The target was a response regulator transcription factor from Streptomyces.

Target sequence: MRRTGELTPAERDVLCLLGAGLSNAEIADQLYLSAGTVKAHISRILTRTGCATRVQAAVLAHEAGLLTNRWALP

Starting antibody Fv, numbered sequentially along its heavy (H:) and light (L:) chains: VH: EVQLVESGGGLVRPGRSLRLSCTVSGFGLSALFMSWVRQAPGKGLEWISFIMLKGFGLTKEYAASVKGRFTISRDDSKNIAYLQMNSLKTEDTAVYYCTRLLIRFGSGVLVPYVKVWGQGTTVTVSS VL: DIQMTQSPSSLSASVGDRVTITCRTSQDISNYLAWYQQKPGKAPKLLIFDADTLFTGVPSRFSGSGSGTVFTLTISSLQPEDFAAYYCQQGYGVPITFGQGTRLEIK

Backbone model:
């Protein structure tokens, strides 16, 4: 099972910033979301990736390469 | 709510250096993707540089017009971002805006937009 | 570099008019386009990102559309406060680039 492949684009955005060490409020501000929406996304991320904790999700974000600097045009 | 205040602009002779500062409030600078954009008198907008977060390796990018002469940096402990401008030329005359990026990730690539602009600080390079 | 060409470069219109500004790109940028408004003497502000998503606080008379290489900004009923310069910006690649701007004058 691909642990991050089933995430929605919004969930992937949240997971990426969670991996960069941002708080829920900081993620909400960065992504133009409410704090409640961010909290709901994190809950779904934990369920869909099988992570028990925020720390485990942050490690997964790094392992999955979500924090690489990839531009659409290199 | 993020607020950005630039300082350090002024009148300088060609060939000299100037350091612009951007004081950040609202969130800690460590959580913000920072950039600089300039606007020459009566002209359009020109992106200059951006710097990523530590989690993204503090990657820096520069416009060709300033690469090798300008350096973007951040001091997260002081909530100040900087633009060090060396070997200034008359064509560097502009209002310089400190900006905060909105970066979208959902496409599997990074997509930067400019979310927040400071008021700008004026740099005039003339003999 | 991705070149961004706006049309028209300037225009005059009356209050209540429908105004359309076009941004053409030198290559396909998907929907990775933003629009900015800049009033005289002030910093720009974000209006639209991802081609058609309105930023917080932007009046609903502003809308964006397009994908690929052609994008439009539409003001459905022009107001006196809409007198400004408008810029498109691609977020597809580095370096980040802006259109040359469109100056909108209110008759």
């Amino acid at each position: 099972m691909r642990r991050t492949g089933e995430l929605t684009p919004a969930e992937r955005d949240v997971l990426c910033l969670l991996g960069a060490g941002l708080s829920n409020a900081e993620i909400a501000d960065q992504l133009y979301l409410s704090a409640g929406t961010v909290k709901a996304h994190i809950s779904r991320i934990l369920t869909r990736t099988g992570c028990a904790t925020r720390v485990q999700a942050a490690v997964l974000a790094h392992e999955a390469g979500l924090l690489t600097n990839r531009w659409a045009l290199p | 709510e993020v607020q950005l205040v630039e300082s350090g602009g002024g009148l300088v002779r060609p060939g000299r250096s100037l350091r612009l500062s951007c004081t950040v409030s609202g969130f800690g600078l460590s959580a913000l993707f920072m950039s600089w954009v300039r606007q020459a008198p009566g002209k359009g907008l020109e992106w200059i540089s951006f710097i990523m977060l530590k989690g993204f390796g503090l990657t820096k990018e520069y416009a060709a017009s300033v690469k090798g002469r300008f350096t973007i940096s951040r001091d997260d402990s002081k909530n100040i971002a900087y633009l060090q401008m060396n070997s200034l030329k008359t064509e560097d005359t502009a209002v310089y805006y400190c900006t905060r990026l909105l970066i979208r990730f959902g496409s599997g690539v990074l997509v930067p937009y400019v979310k927040v602009w400071g008021q700008g600080t004026t740099v005039t390079v003339s003999s | 570099d991705i070149q961004m060409t706006q049309s028209p470069s300037s225009l005059s219109a009356s209050v209540g008019d429908r105004v359309t500004i076009t941004c053409r790109t030198s290559q396909d940028i998907s929907n990775y386009l933003a629009w900015y408004q800049q009033k005289p003497g002030k910093a720009p502000k974000l209006l639209i990102f991802d081609a058609d998503t309105l930023f917080t606080g932007v009046p609903s008379r502003f809308s964006g559309s397009g994908s690929g290489t052609v994008f439009t900004l539409t003001i459905s009923s022009l107001q006196p406060e809409d007198f400004a310069a408008y810029y498109c910006q691609q977020g597809y690649g580095v370096p980040i680039t802006f259109g040359q701007g469109t100056r909108l004058e209110i008759k």

All structures and effects on binding described here were computed from models of the interface, and none was measured.

## Round 1

H:Ala31Asn, L:Phe49Val, L:Leu54Ala and L:Phe55Gly gave a looser predicted binder than the starting design, which remained the parent sequence. H:Asn31 added a hydrogen bond to target Glu26. However, both light-chain phenylalanines had rested against target Tyr32, which their smaller successors scarcely reached, and hydrogen bonds to it from L:Leu54 and L:Thr56 disappeared. Uncovering this tyrosine may have outweighed the new bond.

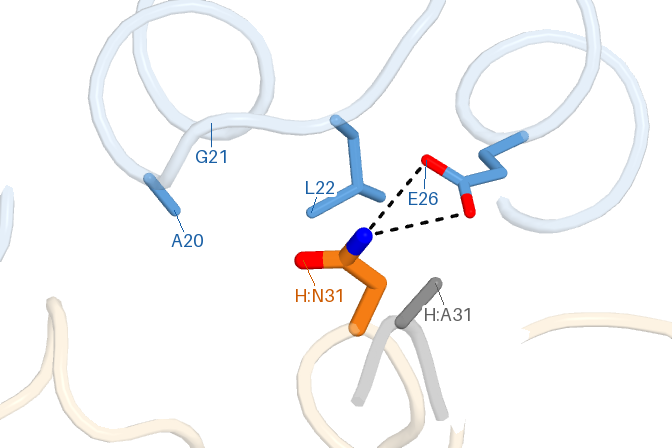
H:Ala31Asn beside target Leu22 and Glu26, with the old side chain in gray, the new one in orange and target residues in blue. Throughout, dashed lines are the polar contacts of just the one model drawn; the text goes by what most predictions agree on, which may be fewer bonds.

## Round 2

In our computational screen, H:Phe56Lys, H:Leu110Glu, L:Phe49His and L:Phe55Arg were together predicted to weaken binding. H:Lys56 gave up the phenylalanine's nonpolar contacts with target Cys16, Ala20 and Leu67, and L:His49 let go of target Tyr32. In a shifted pose, H:Glu110 hydrogen-bonded to target Thr68 and Asn69, and L:Arg55 to Tyr32. These polar gains apparently could not replace the aromatic packing.

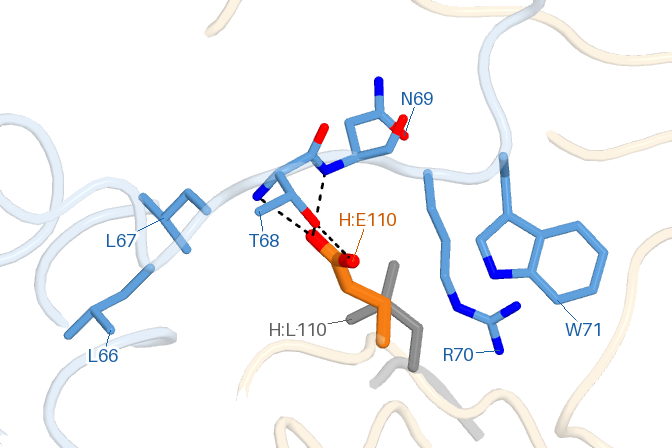
H:Leu110Glu alongside target residues Leu66 to Trp71.

## Round 3

The combination of H:Met52Gly, H:Phe105Ala and H:Lys115Asp seemed unfavorable to modelled binding. H:Gly52 lost contact with target Asn69, while H:Ala105 still reached target Asp13 but no longer Cys16 or Leu17. The charge reversal at H:Lys115 exchanged a salt bridge with target Asp29 for contacts with target Tyr32. The pose also moved, and any of these changes could have contributed.

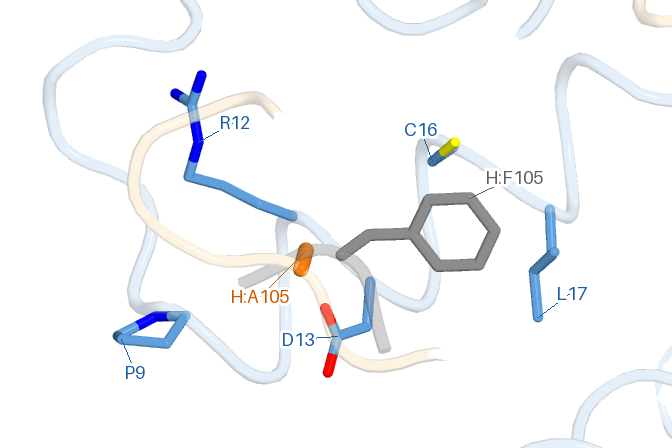
H:Phe105Ala near target Asp13, Cys16 and Leu17.

## Round 4

H:Gly108Leu, L:Leu54Ser and L:Tyr92Ile amounted to a neutral change in predicted binding and were not retained. H:Leu108 gained packing against target Arg12, whereas L:Ser54 lost the backbone hydrogen bond to target Tyr32. L:Ile92 still lay against target Ala72 and Leu73, but without the earlier backbone hydrogen bonds. The gains and losses may have cancelled, or each may have mattered little.

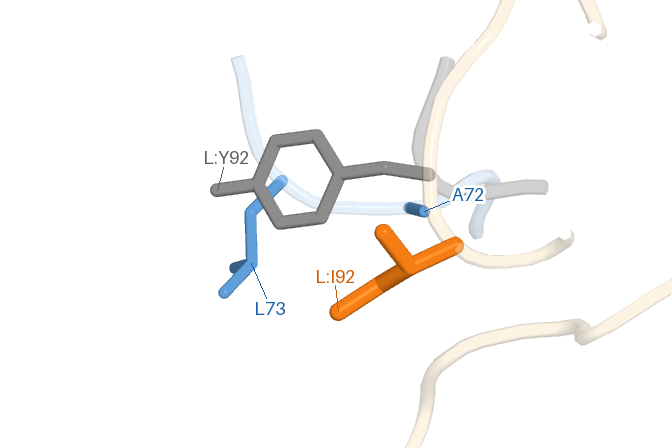
L:Tyr92Ile next to target Ala72 and Leu73.

## Round 5

H:Ile103Val alone likely made the binder looser than the parent sequence, according to the prediction. Both side chains only grazed target Gln30 and Leu31, with valine also brushing Trp71, so direct contacts did not explain the result. The effect may have been indirect, since H:Thr59 separated from target Asn69 and H:Val109 from target Trp71.

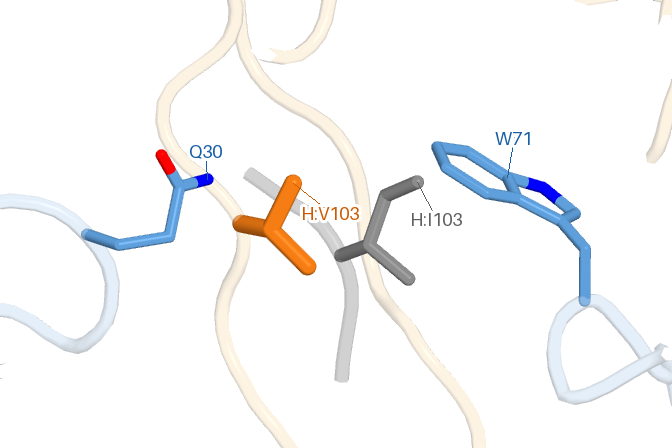
H:Ile103Val with target Gln30 and Trp71.

## Round 6

The screen predicted weaker binding for H:Gly55Asn, H:Arg100Trp, H:Pro112Lys and L:Gly93Arg together. H:Trp100 preserved a hydrogen bond to target Gln30 but, being uncharged, could not reproduce the salt bridge with Asp29. H:Lys112 lost the proline's contact with target Trp71, and L:Arg93 found no stable partner. Although H:Asn55 engaged target Ala20, the pose shifted, and the cost could not be assigned to one replacement.

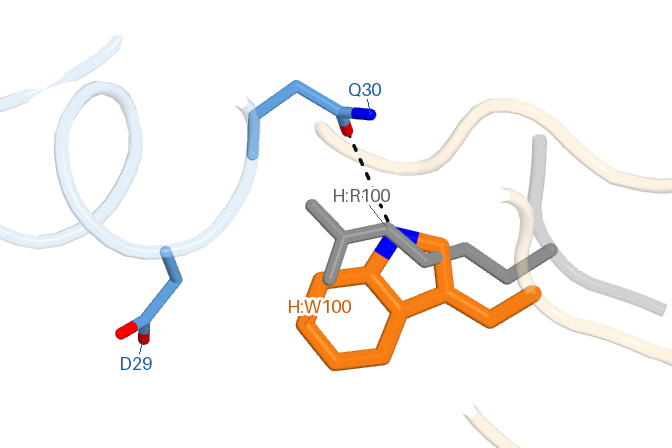
H:Arg100Trp beside target Asp29 and Gln30.

## Round 7

Placed in the parent sequence, H:Phe33His, H:Arg100Tyr, H:Ile103Tyr and H:Phe105Leu appeared unfavorable to computed binding. H:His33 lacked the phenylalanine's packing against target Leu17 and Gln30, and H:Tyr100 offered target Asp29 a hydrogen bond in place of a salt bridge. H:Leu105 left target Cys16 and Leu17 for Ala10 and Leu31. Reduced cover of Leu17 and the missing charge pair plausibly outweighed a new backbone hydrogen bond between H:Tyr103 and Gln30.

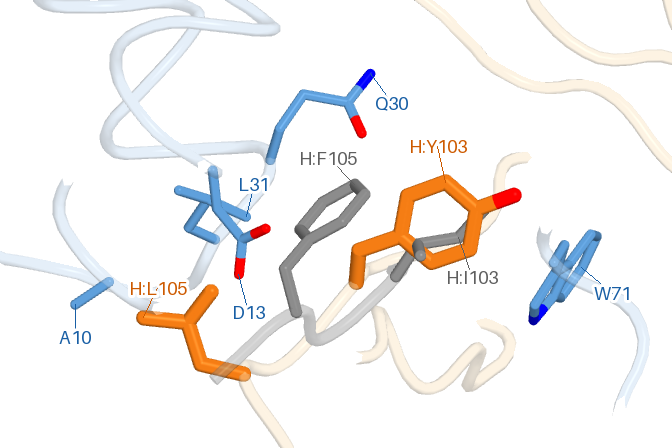
H:Phe105Leu and H:Ile103Tyr near target Ala10, Asp13, Gln30 and Leu31, with the old binder superimposed on the new pose.

## Round 8

On its own, H:Leu110Glu could be regarded as neutral for predicted binding, and it was not kept. Glutamate maintained the packing against target Asn69 and Trp71 and the backbone-to-backbone hydrogen bond with Arg70, which needs no particular side chain. This tolerance suggested that the loss in round 2 depended on the other replacements.

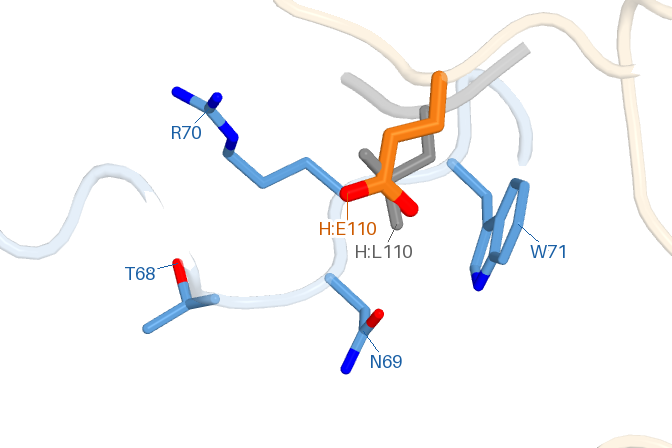
H:Leu110Glu alongside target Thr68, Asn69, Arg70 and Trp71.

## Round 9

H:Thr59Tyr yielded a tighter predicted binder and entered the parent sequence. Threonine had both touched and hydrogen-bonded to target Asn69, whereas tyrosine kept only the packing. Elsewhere, H:Phe105 ceased to pack against target Asp13. The broad tyrosine ring may have covered the target loop more fully, although the contacts alone did not account for the gain.

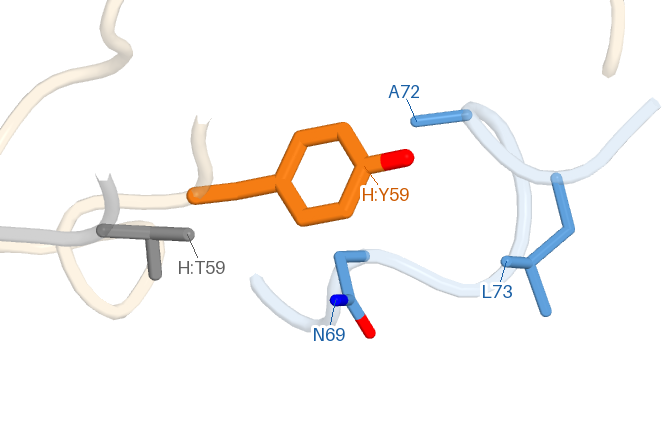
H:Thr59Tyr near target Asn69, Ala72 and Leu73.

## Round 10

H:Ala31Leu, H:Phe33Glu, H:Arg104Met and L:Phe49Leu were predicted to weaken binding greatly. The variant could not be placed reliably on the target, so its contacts were unknown. In the parent sequence, H:Ala31 had met target Leu22 and Glu26, H:Phe33 target Leu17 and Gln30, and L:Phe49 target Tyr32. Introducing a carboxylate beside the nonpolar Leu17 was one possible cause.

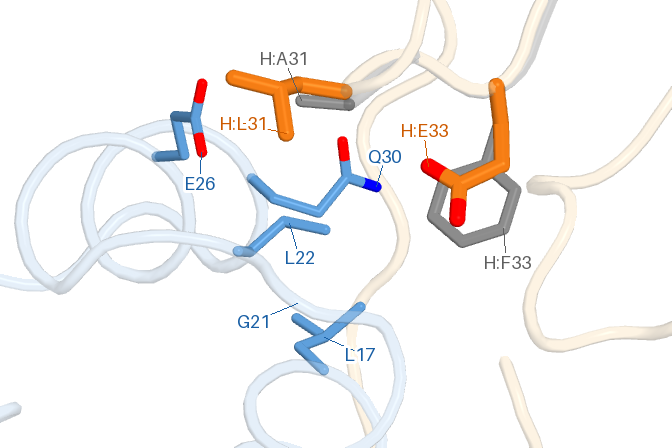
H:Ala31Leu and H:Phe33Glu near target Leu17, Leu22, Glu26 and Gln30, with the variant superimposed on the earlier pose.

## Round 11

Together, H:Tyr59Trp, L:Leu54Arg and L:Thr56Val seemed detrimental to modelled binding. H:Trp59 lay against target Asn69 as tyrosine had, and L:Arg54 made no lasting contact. L:Val56 touched target Tyr32 but lost the threonine's hydrogen bonds to it. Valine resembles threonine in shape but has no hydroxyl, which offered a plausible explanation, though this replacement was not tested alone.

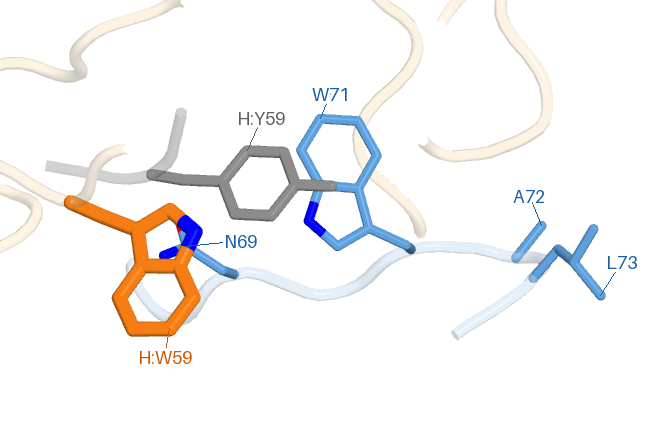
H:Tyr59Trp with target Asn69, Trp71, Ala72 and Leu73.

## Round 12

H:Met52Leu, H:Gly55Ala and H:Leu102Ile represented an upgrade to predicted binding, and all three were carried forward. H:Met52 had by now no consistent partner, whereas leucine packed against target Trp71. The added methyl group of H:Ala55 brought contact with target Ala20. H:Ile102 exchanged target Tyr32 for Gln30, while H:Leu101 lost its backbone hydrogen bond to Gln30. A closer nonpolar fit probably underlay the joint gain.

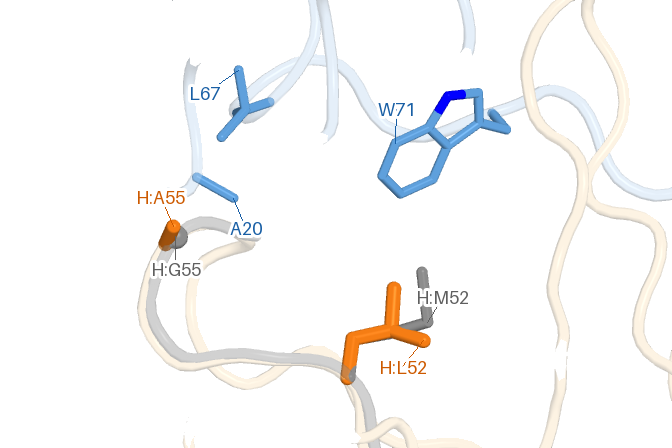
H:Gly55Ala and H:Met52Leu beside target Ala20, Leu67 and Trp71.

## Round 13

H:Phe27Lys was expected to make the binder neither tighter nor looser, leaving the parent sequence unchanged. Aromatic packing against target Glu26 and Asp29 gave way to a salt bridge with Asp29, and H:Leu101 recovered its hydrogen bond to target Gln30. This acidic patch apparently accepted a ring or a positive charge about equally well.

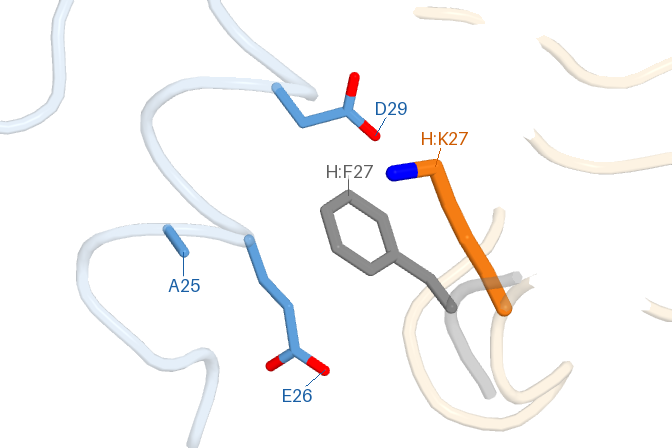
H:Phe27Lys near target Ala25, Glu26 and Asp29.

## Round 14

In the screen, H:Phe27Lys combined with H:Phe105Met, H:Pro112Gln and L:Phe55Tyr was predicted to strengthen binding, and this variant became the parent sequence. H:Lys27 again paired with target Asp29. H:Met105 kept the backbone hydrogen bond to target Asp13 and the packing against Trp71, but not Cys16. L:Tyr55 stayed on target Tyr32, and neither H:Pro112 nor its successor held a stable contact. Since H:Phe27Lys alone had been neutral, the gain presumably required at least one other replacement, but the contacts did not reveal which.

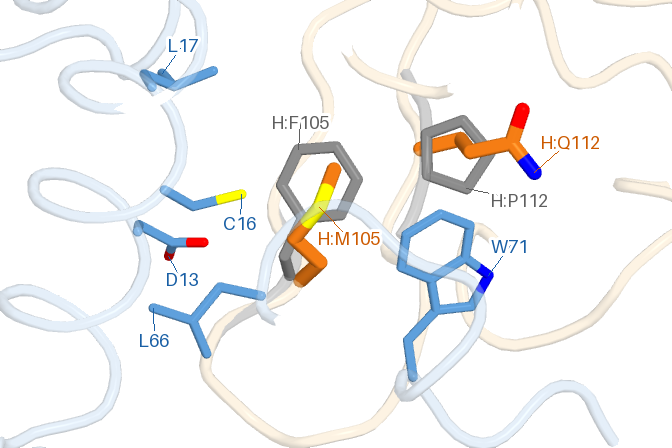
H:Phe105Met and H:Pro112Gln with target Asp13, Cys16, Leu17 and Trp71.

## Round 15

H:Phe56Thr appeared strongly unfavorable to computed binding. The phenylalanine had covered target Cys16, Ala20 and Leu67, whereas threonine packed only against Trp71, and H:Tyr59 lost contact with target Asn69. A short polar side chain presumably could not span this hydrophobic patch between helix and loop, which lysine had also vacated in round 2.

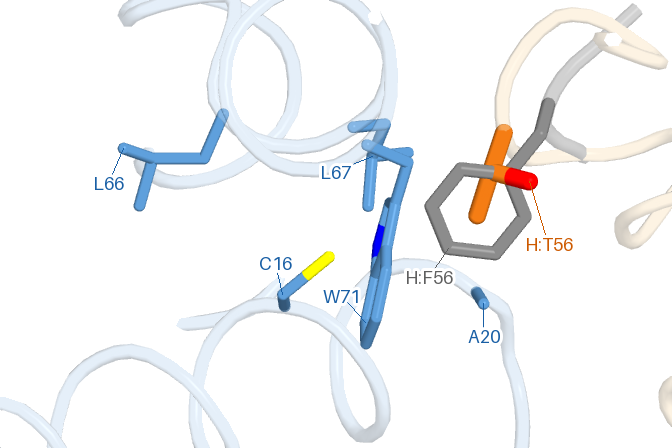
H:Phe56Thr among target Cys16, Ala20, Leu67 and Trp71.

## Round 16

H:Leu52Gly amounted to a downgrade in predicted binding. Removing the side chain abolished its contact with target Trp71, and H:Tyr59 again parted from target Asn69. H:Phe33 and H:Phe50 gained contact with Trp71 but evidently did not compensate. The result supported a contribution from the leucine introduced in round 12.

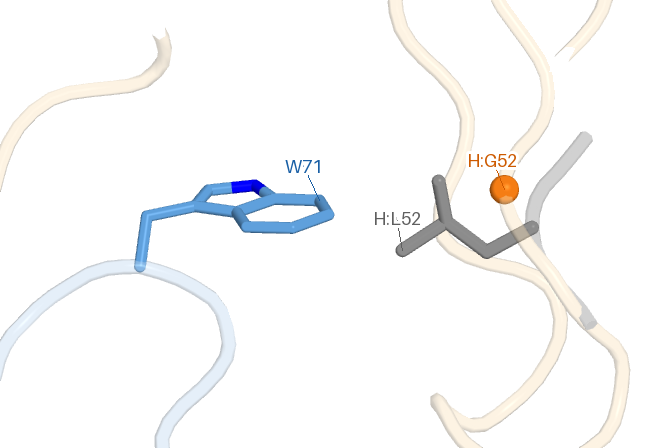
H:Leu52Gly next to target Trp71.

## Round 17

H:Phe33Ser made the modelled binder far looser than the parent sequence. Serine retained none of the ring's packing against target Leu17 and Gln30, and the backbone hydrogen bond from H:Leu101 to Gln30 also disappeared. New contact between H:Phe56 and Leu17 did not repair the loss. The phenylalanine therefore seemed to be an anchor, consistent with the mixed variants of rounds 7 and 10.

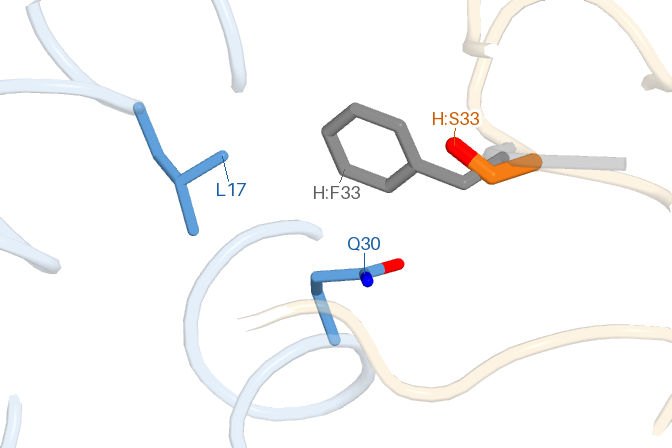
H:Phe33Ser beside target Leu17 and Gln30.

## What the predictions favored

The best design arose in round 14, with a confidently modelled interface and far better predicted binding than the start. It carried H:Phe27Lys, H:Met52Leu, H:Gly55Ala, H:Thr59Tyr, H:Leu102Ile, H:Phe105Met, H:Pro112Gln and L:Phe55Tyr.

Final sequence: VH: EVQLVESGGGLVRPGRSLRLSCTVSGKGLSALFMSWVRQAPGKGLEWISFILLKAFGLYKEYAASVKGRFTISRDDSKNIAYLQMNSLKTEDTAVYYCTRLIIRMGSGVLVQYVKVWGQGTTVTVSS VL: DIQMTQSPSSLSASVGDRVTITCRTSQDISNYLAWYQQKPGKAPKLLIFDADTLYTGVPSRFSGSGSGTVFTLTISSLQPEDFAAYYCQQGYGVPITFGQGTRLEIK

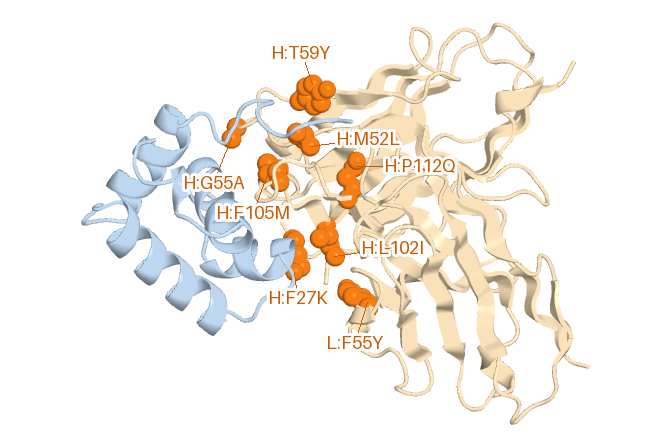
The final complex, with the target in pale blue, the binder in pale orange and side chains that differ from the start as orange spheres.

Above all, the predictions favored substantial nonpolar side chains over the target's hydrophobic surface. Single replacements gave the strongest evidence for H:Phe33 on target Leu17 and Gln30 and for H:Phe56 on target Cys16, Ala20 and Leu67. They also favored H:Leu52 over glycine against target Trp71, H:Tyr59 over threonine beside target Asn69 and, for unclear reasons, H:Ile103 over valine.

Combined replacements pointed more tentatively to positive charges at H:Arg100 and H:Lys115 facing target Asp29, and to the small H:Ala55 against target Ala20. Around target Tyr32, they favored aromatic rings at L:Phe49 and L:Tyr55 together with hydrogen bonding from L:Thr56. There was more latitude at heavy-chain position 27, which accepted phenylalanine or lysine, and at position 110, which accepted leucine or glutamate.

The predictions argued against making the hydrophobic anchors small or polar, removing the charge pairs with target Asp29, or uncovering target Tyr32, even when such changes came with new hydrogen bonds elsewhere.